Substitutions in a nanobody against a cyanobacterial thiol-disulfide isomerase

The target is a thiol-disulfide isomerase from Cyanophyceae, or possibly one domain of it, and the binder is a 124-residue nanobody. Every structure and effect described here is computed from a model of the interface, not measured.

Target sequence: MKENSIENSTEVFEKVLLEKKEVHYTLRLYIAGTGLQSIVALKNLQKICDEYLPGKHELEVIDIYEQPERLQTENIVAIPTLLKVFPKPYQRIIGNFSDKQKVLTALGLI

Starting nanobody: EVQLVESGGGLVQPGGSLRLSCAASGFTFAFYDVIGWVRRAPGKGEELVARIGLGQGSTSYADSVKGRFTISADISKNTAYLQMNSLRVEDTAVYYCARGNMVNSNSPSAFAYWGQGTLVTVSS

In silico complex, binder last:
């Protein structure tokens, strides 16, 4: 006969599932106006987030023509810029995010 | 000055329809804007009933209104809409239009600009 000690696995399995559900990304995208570069950057980023972080991210979009003071607050030196504010480590990625692998690496997803 | 002005509220019988409008002034709708409709009913607090992200036209709805309400926007008219069909007495509320920039949030707290509201009463 066989009864193993890992047969509390239902409770352990449920705890692991709950912990995985709790990772939540905080992201900020800095753009300049409503031109094509801004549209492409947001479109590319939304595709990545929807595919890899469905329901597990919040994305704030900051147009520096509406909120120019935000550049100094977060030391933004190029546009577009994506900030990964949470989870640690803090990261910034410059560009239009067309290189999906580069973005995923910077976000810690691969 | 940024303003959102709702219109189209009124009294309607159960099963009826209304179309709410939200006209923006002092700013132009942009592809990164999110427009939402939030309602307050007596005793219930705020409920985000629908939202639309203007860039991709992505929408989401509260479970209480799915299949009955449709949010839309006409960027050229700087106006958003809420089509409300198959209305029920429990849809009675003040409906507010709201604007934010949190692309993936379903919380009323993600909206920075709010209109004054329009009353919808569903009653026989």
């Amino acid at each position: 006969m066989k009864e193993n000690s890992i047969e509390n696995s239902t409770e352990v399995f449920e705890k692991v599932l709950l912990e995985k559900k709790e990772v939540h990304y905080t992201l900020r995208l800095y753009i300049a106006g409503t031109g094509l570069q801004s549209i492409v950057a947001l479109k590319n980023l939304q595709k990545i987030c929807d595919e890899y972080l469905p329901g597990k991210h919040e994305l704030e979009v900051i147009d520096i023509y509406e909120q120019p003071e935000r550049l100094q607050t977060e030391n933004i030196v190029a546009i577009p810029t994506l900030l990964k504010v949470f989870p640690k480590p803090y990261q910034r990625i410059i560009g239009n995010f067309s290189d999906k692998q580069k973005v995923l690496t910077a976000l810690g997803l691969i | 000055e940024v303003q959102l002005v709702e219109s189209g509220g009124g009294l309607v019988q159960p099963g009826g329809s209304l179309r709410l409008s939200c006209a923006a002034s002092g700013f132009t709708f942009a592809f990164y804007d999110v427009i939402g409709w939030v309602r307050r009913a007596p005793g219930k607090g705020e409920e985000l009933v629908a939202r639309i992200g203007l860039g991709q036209g992505s929408t989401s709805y509260a479970d209480s209104v799915k299949g009955r309400f449709t949010i839309s926007a006409d960027i050229s008219k700087n106006t958003a809409y809420l089509q409300m069909n198959s209305l029920r007495v429990e849809d009675t509320a003040v409906y507010y239009c709201a604007r934010g920039n949190m692309v993936n949030s379903n919380s009323p707290s993600a909206f920075a600009y709010w209109g004054q509201g329009t009353l919808v009463t569903v009653s026989s």

Numbering runs sequentially along each chain, without an antibody scheme. The target's site spans a helical face including Ile39, Leu42, Lys43 and Gln46, strand residues Ile31 and His57 to Asp63, and loop residues such as Thr34 and Glu66. The starting nanobody meets it with its CDR1 and CDR3 loops.

Q: In round 1, does p.Val103Phe in CDR3 make a better, worse or equivalent binder compared with the start?

A: A better binder, by prediction. Valine makes a backbone hydrogen bond with target Leu59. With phenylalanine the pose shifts, the backbone bonds to target His57, and the ring lies against Leu42, Leu45, Gln46, Leu59 and Val61. It probably fills this largely hydrophobic patch between helix and strand more fully. This variant becomes the current lead.

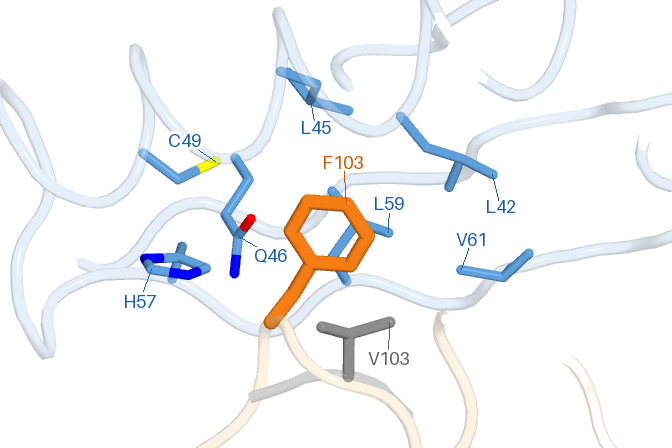
The p.Val103Phe site, with the old side chain gray, the new one orange, and target residues including Leu42, Leu59 and Val61 blue. These views use one predicted model apiece and draw its polar contacts as dashes; the discussion ignores those that don't recur across predictions.

Q: How does p.Phe103Met rate for binding in round 2?

A: Most likely neutral, the prediction says. Methionine touches only target Leu59 and Val61, but the backbone bond to Leu59 returns, and binder Tyr32 regains a hydrogen bond to target Asp63. A flexible hydrophobic chain seems an adequate substitute for the ring. The current lead keeps Phe103.

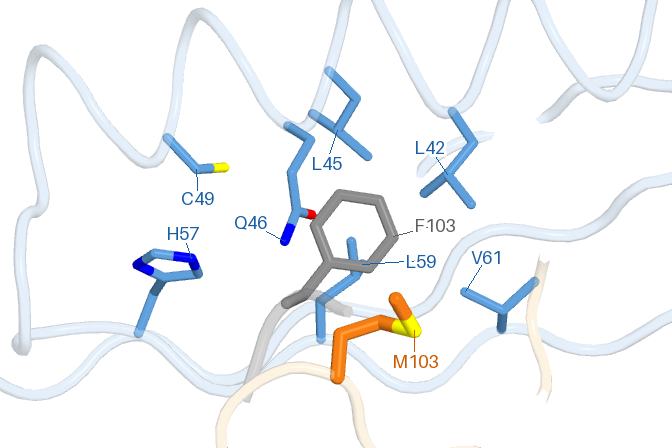
The p.Phe103Met site beside target Leu42, Leu59 and Val61.

Q: Does p.Phe103Asn improve binding in round 3?

A: No, predicted binding is far worse. The pose shifts, and asparagine hydrogen-bonds to target Gln46 and the Leu59 backbone, but the ring's packing is gone. Polar bonds apparently cannot make up for leaving the hydrophobic patch uncovered.

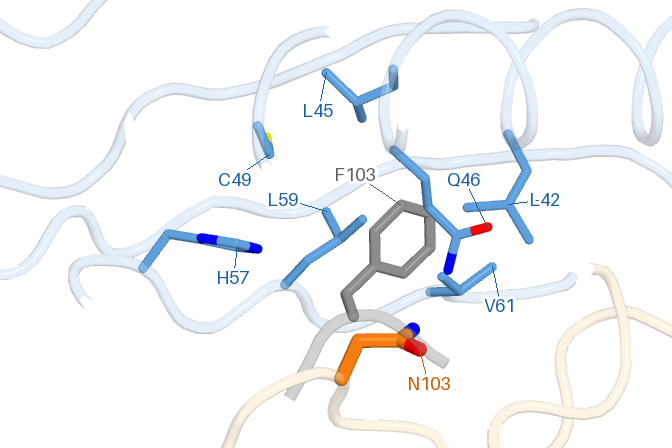
The p.Phe103Asn site beside target Gln46, Leu59 and Val61.

Q: Round 4 is p.Phe27Ile in CDR1: good idea or bad idea for binding?

A: Bad idea; predicted binding drops. Both side chains rest against target Glu66, and nothing else at the interface changes, so the contacts do not explain the loss. Phe27 stays.

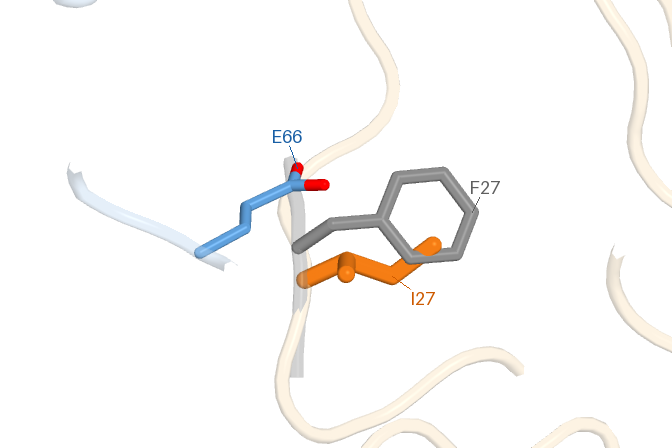
The p.Phe27Ile site beside target Glu66.

Q: How does p.Ala30Tyr in CDR1 alter recognition of the target in round 5?

A: Predicted recognition worsens sharply. Alanine only grazes target Thr34, and the tyrosine variant cannot be placed reliably on the target. There may be too little room for a large ring, though no dependable structure confirms this.

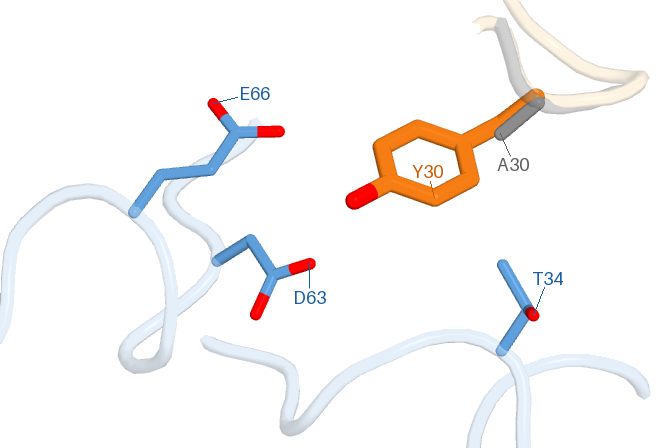
The p.Ala30Tyr variant laid onto the earlier pose, with target Thr34, Asp63 and Glu66.

Q: Is the p.Phe103Ile variant of round 6 a stronger binder than the current lead?

A: No, it is predicted to be equivalent. Isoleucine covers less of the patch than the ring, but still reaches target Leu42 and Leu59 and pairs with the Leu59 backbone. As with methionine, a hydrophobic side chain somewhat larger than valine seems sufficient. Phe103 is retained.

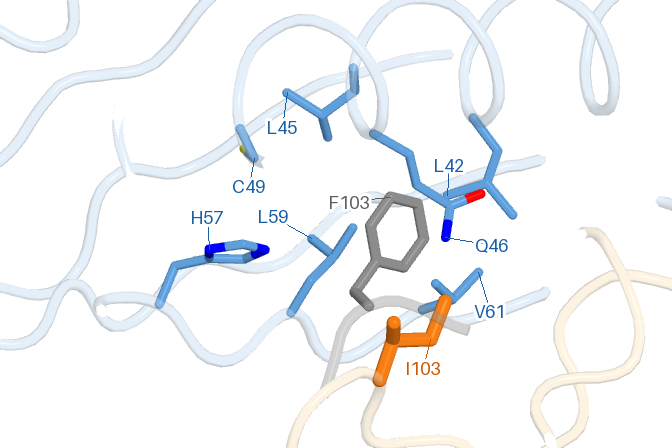
The p.Phe103Ile site beside target Leu42, Leu59 and Val61.

Q: In round 7, does p.Phe31Trp in CDR1 give a better, worse or equivalent binder?

A: A worse binder, as modelled. Both rings sit against Ile39, Leu42 and Lys43 on the target helix. The bulkier indole may fit less comfortably, but the unchanged contacts leave the reason open.

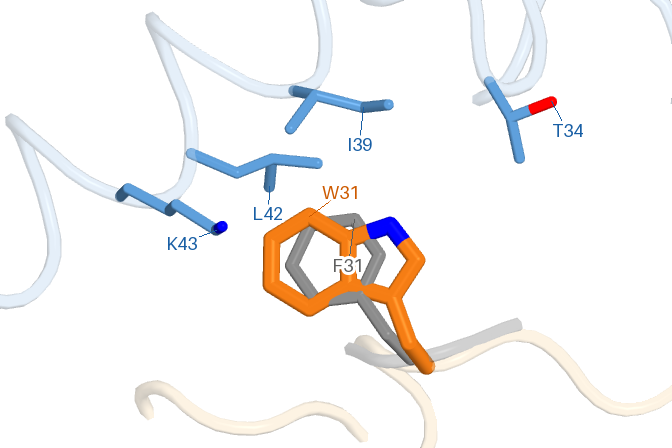
The p.Phe31Trp site beside target Ile39, Leu42 and Lys43.

Q: How does p.Phe31Pro rate in round 8?

A: Most likely very harmful to predicted binding. Proline keeps target Ile39 but loses Leu42 and Lys43, and hydrogen bonds regained elsewhere do not compensate. It has little reach and may also constrain the loop. Together with tryptophan, it suggests that phenylalanine is well sized for this helical face.

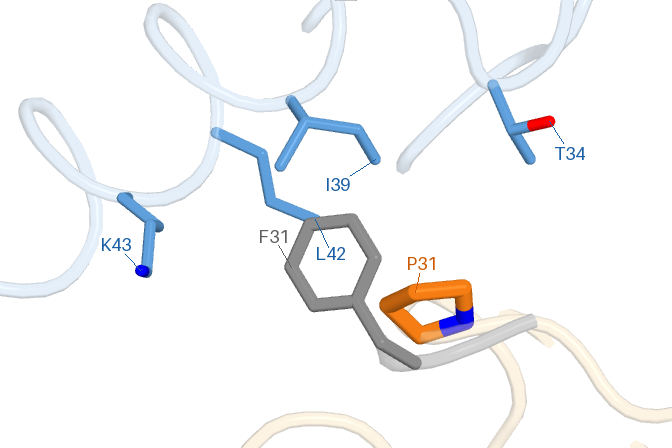
The p.Phe31Pro site beside target Ile39, Leu42 and Lys43.

Q: Does p.Phe103Asp in CDR3 improve binding in round 9?

A: No, it makes computed binding far worse. The pose shifts and the ring's packing disappears, leaving aspartate with only a backbone bond to target Leu59. A charge is costly to remove from water, which probably makes it a poor match for this nonpolar patch.

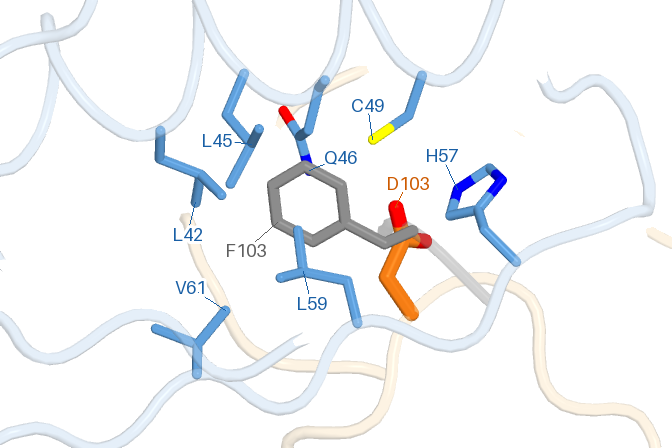
The p.Phe103Asp site beside target Leu42, Leu45 and Leu59.

Q: Round 10 is p.Arg99Phe in CDR3: good idea or bad idea?

A: Bad idea; predicted binding falls steeply. Arginine forms a salt bridge with target Glu66, which an uncharged ring cannot do. Losing that pairing is a plausible cause, although the variant yields no trustworthy pose to inspect.

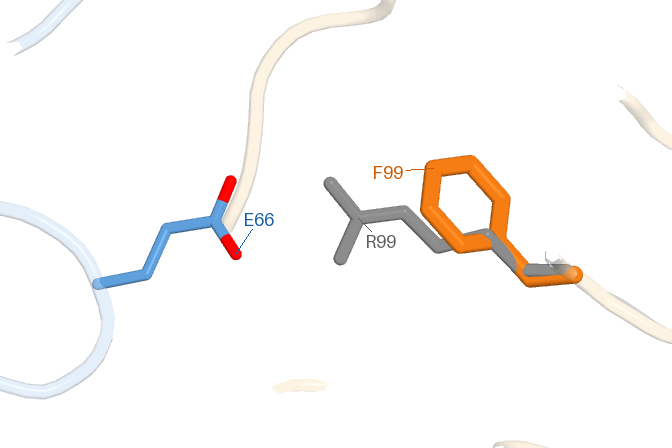
The p.Arg99Phe variant laid onto the earlier pose, with target Glu66.

Q: How does p.Met102Ile in CDR3 alter recognition in round 11?

A: Modelled recognition becomes much worse. In the current lead, methionine lies against target Leu42 and Gln46. With isoleucine the binder's placement is uncertain, so no new contacts can explain the result. Hydrophobicity alone is evidently not enough here.

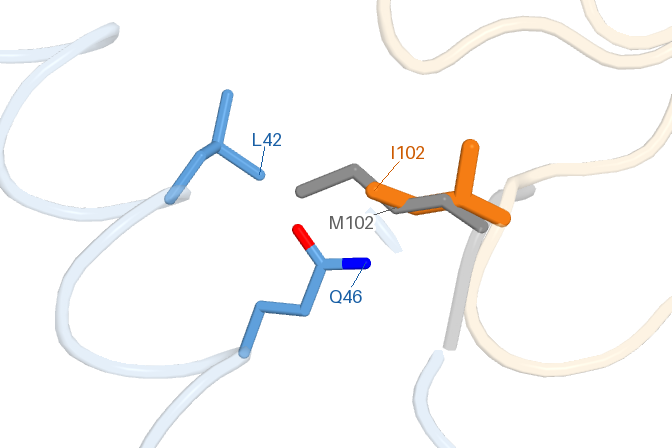
The p.Met102Ile site beside target Leu42 and Gln46.

Q: Is the p.Asn101Val variant of round 12 stronger than the current lead?

A: No, it is predicted to be far weaker. This CDR3 asparagine hydrogen-bonds to the backbone of target Leu59 and touches Val61, while the valine variant finds no convincing pose. Valine's side chain cannot hydrogen-bond, so a polar anchor to the strand is probably lost.

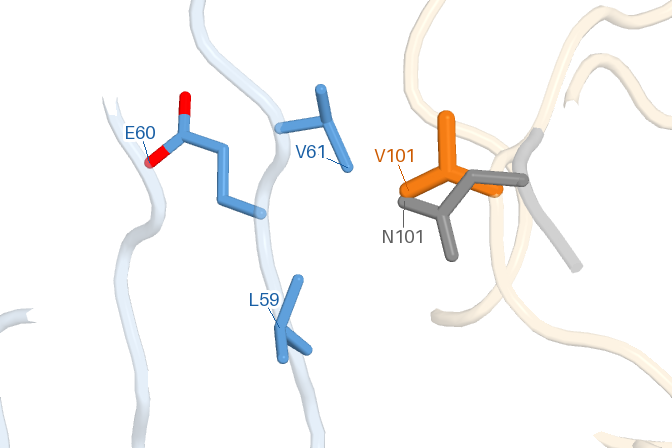
The p.Asn101Val variant laid onto the earlier pose, with target Leu59, Glu60 and Val61.

Q: In round 13, does p.Met102Thr make a better, worse or equivalent binder?

A: A better binder, by prediction. The pose shifts, and position 102 trades target Leu42 and Gln46 for Glu60. Binder Phe31 gains target Ser38 and binder Tyr32 bonds to Asp63, while other contacts go, including binder Phe27's with Glu66. Threonine and isoleucine both branch near the backbone, so threonine's smaller size or hydroxyl more likely explains their difference. This variant becomes the current lead.

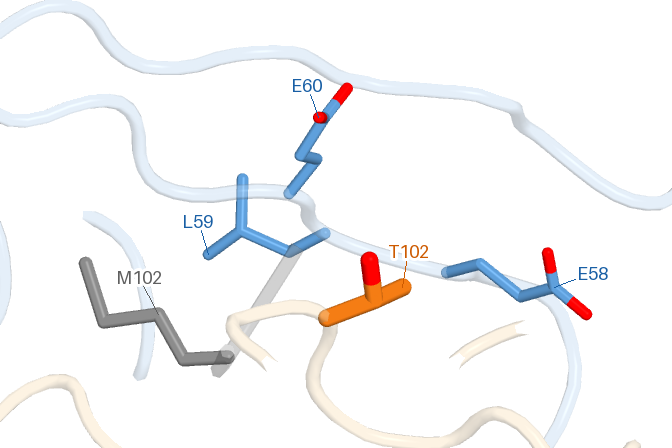
The p.Met102Thr site, with the old binder laid onto the new pose beside target Glu58, Leu59 and Glu60.

Q: How does p.Gly55Phe in CDR2 rate in round 14?

A: Most likely beneficial, according to the prediction. Glycine has no consistent contact with the target, whereas phenylalanine settles against Ile39, Leu42 and Lys43 on its helix. The gain probably comes from covering more nonpolar surface without giving up other contacts. The substitution joins the current lead.

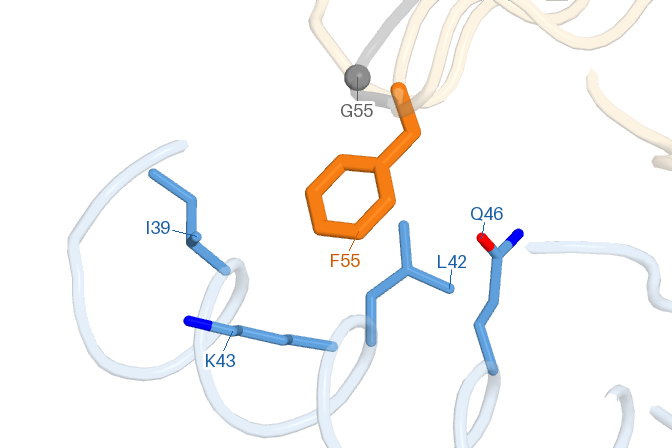
The p.Gly55Phe site beside target Ile39, Leu42, Lys43 and Gln46.

Q: Does p.Gln56Asp in CDR2 improve binding in round 15?

A: No, its predicted effect is roughly neutral. Glutamine only brushes target Gln46 and Asp50. Aspartate puts a like charge near Asp50, but water may screen the repulsion at this edge of the interface. Gln56 stays.

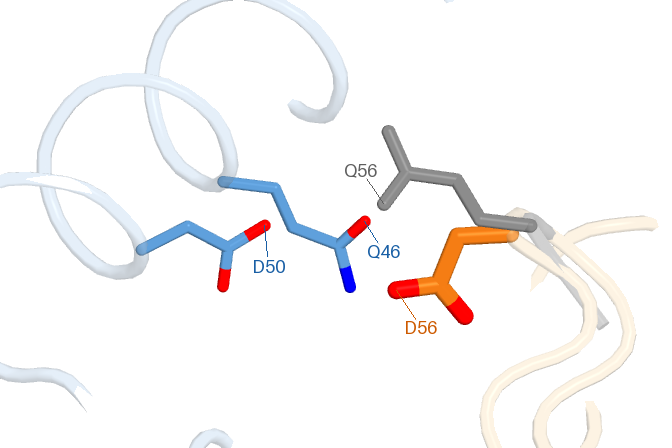
The p.Gln56Asp site beside target Gln46 and Asp50.

Q: Round 16 is p.Asn104Ser in CDR3: good idea or bad idea?

A: Bad idea; expected affinity drops sharply. Both asparagine and serine touch target His57 and hydrogen-bond to it, so the contacts do not account for so large a loss. Asn104 stays.

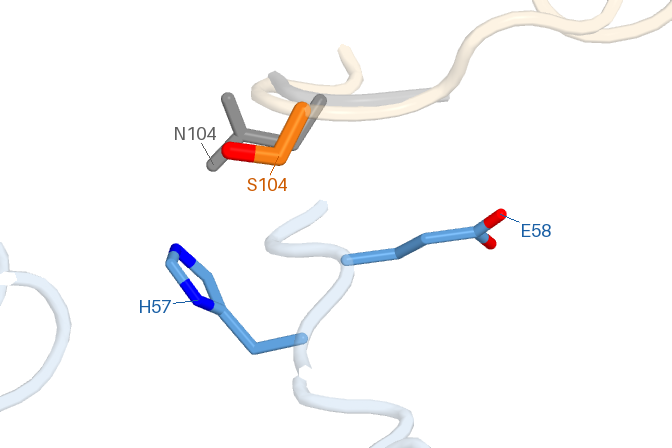
The p.Asn104Ser site beside target His57 and Glu58.

Q: How does p.Phe103Trp alter recognition in round 17?

A: Predicted recognition worsens. Phenylalanine now touches target Leu42 and Val61 and pairs with the Leu59 backbone. Tryptophan keeps all this and adds packing against Leu59, while binder Phe55 and Gln56 gain contact with target Gln46. The extra contacts do not explain the decline; perhaps the indole exceeds the size this patch comfortably holds. Phe103 stays.

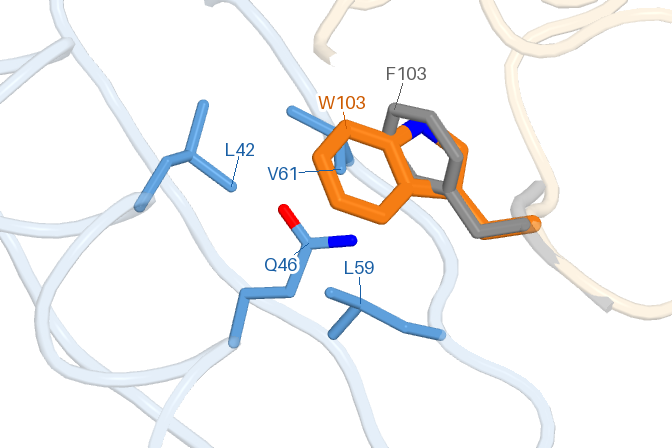
The p.Phe103Trp site beside target Leu42, Gln46, Leu59 and Val61.

The best design of the series is the round 14 variant, carrying p.Gly55Phe, p.Met102Thr and p.Val103Phe. It is predicted to bind far better than the start, and its interface is modelled with confidence.

Final nanobody: EVQLVESGGGLVQPGGSLRLSCAASGFTFAFYDVIGWVRRAPGKGEELVARIGLFQGSTSYADSVKGRFTISADISKNTAYLQMNSLRVEDTAVYYCARGNTFNSNSPSAFAYWGQGTLVTVSS

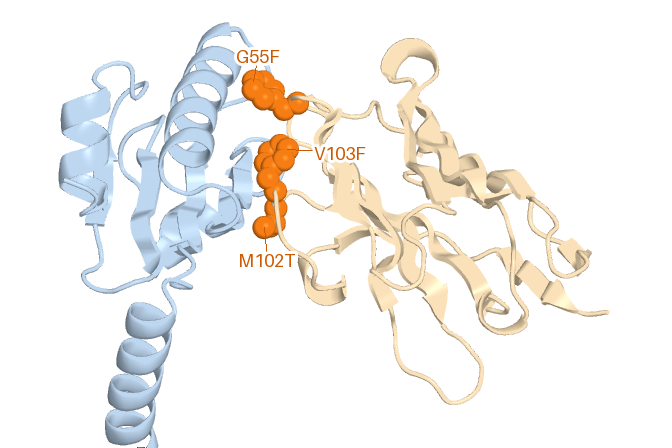
The whole final complex, with the target pale blue, the binder pale orange, and the side chains that differ from the start as orange spheres.

Q: What does this target want from a binder?

A: The predictions favor hydrophobic cover for its helix and hydrogen bonds along its strand. Binder Phe31 and Phe55 cover the helix around target Ile39 and Leu42. Binder position 103 sits between helix and strand and prefers a fairly large hydrophobic side chain, with phenylalanine, methionine and isoleucine about equal where compared.

Along the strand, the favored design pairs binder Asn101 with the target's Val61 backbone, binder Thr102 with Glu60, and binder Asn104 with His57. Binder Tyr32 hydrogen-bonds to target Asp63, though no substitution tests it, and binder Arg99 supplies a positive partner for target Glu66.

On the binder, the predictions disfavor asparagine or aspartate at 103, tryptophan at 31 or 103, proline at 31, tyrosine at 30, and isoleucine at 27 or 102. They also argue for keeping Arg99, Asn101 and Asn104, since the one replacement tried at each costs a great deal of predicted binding.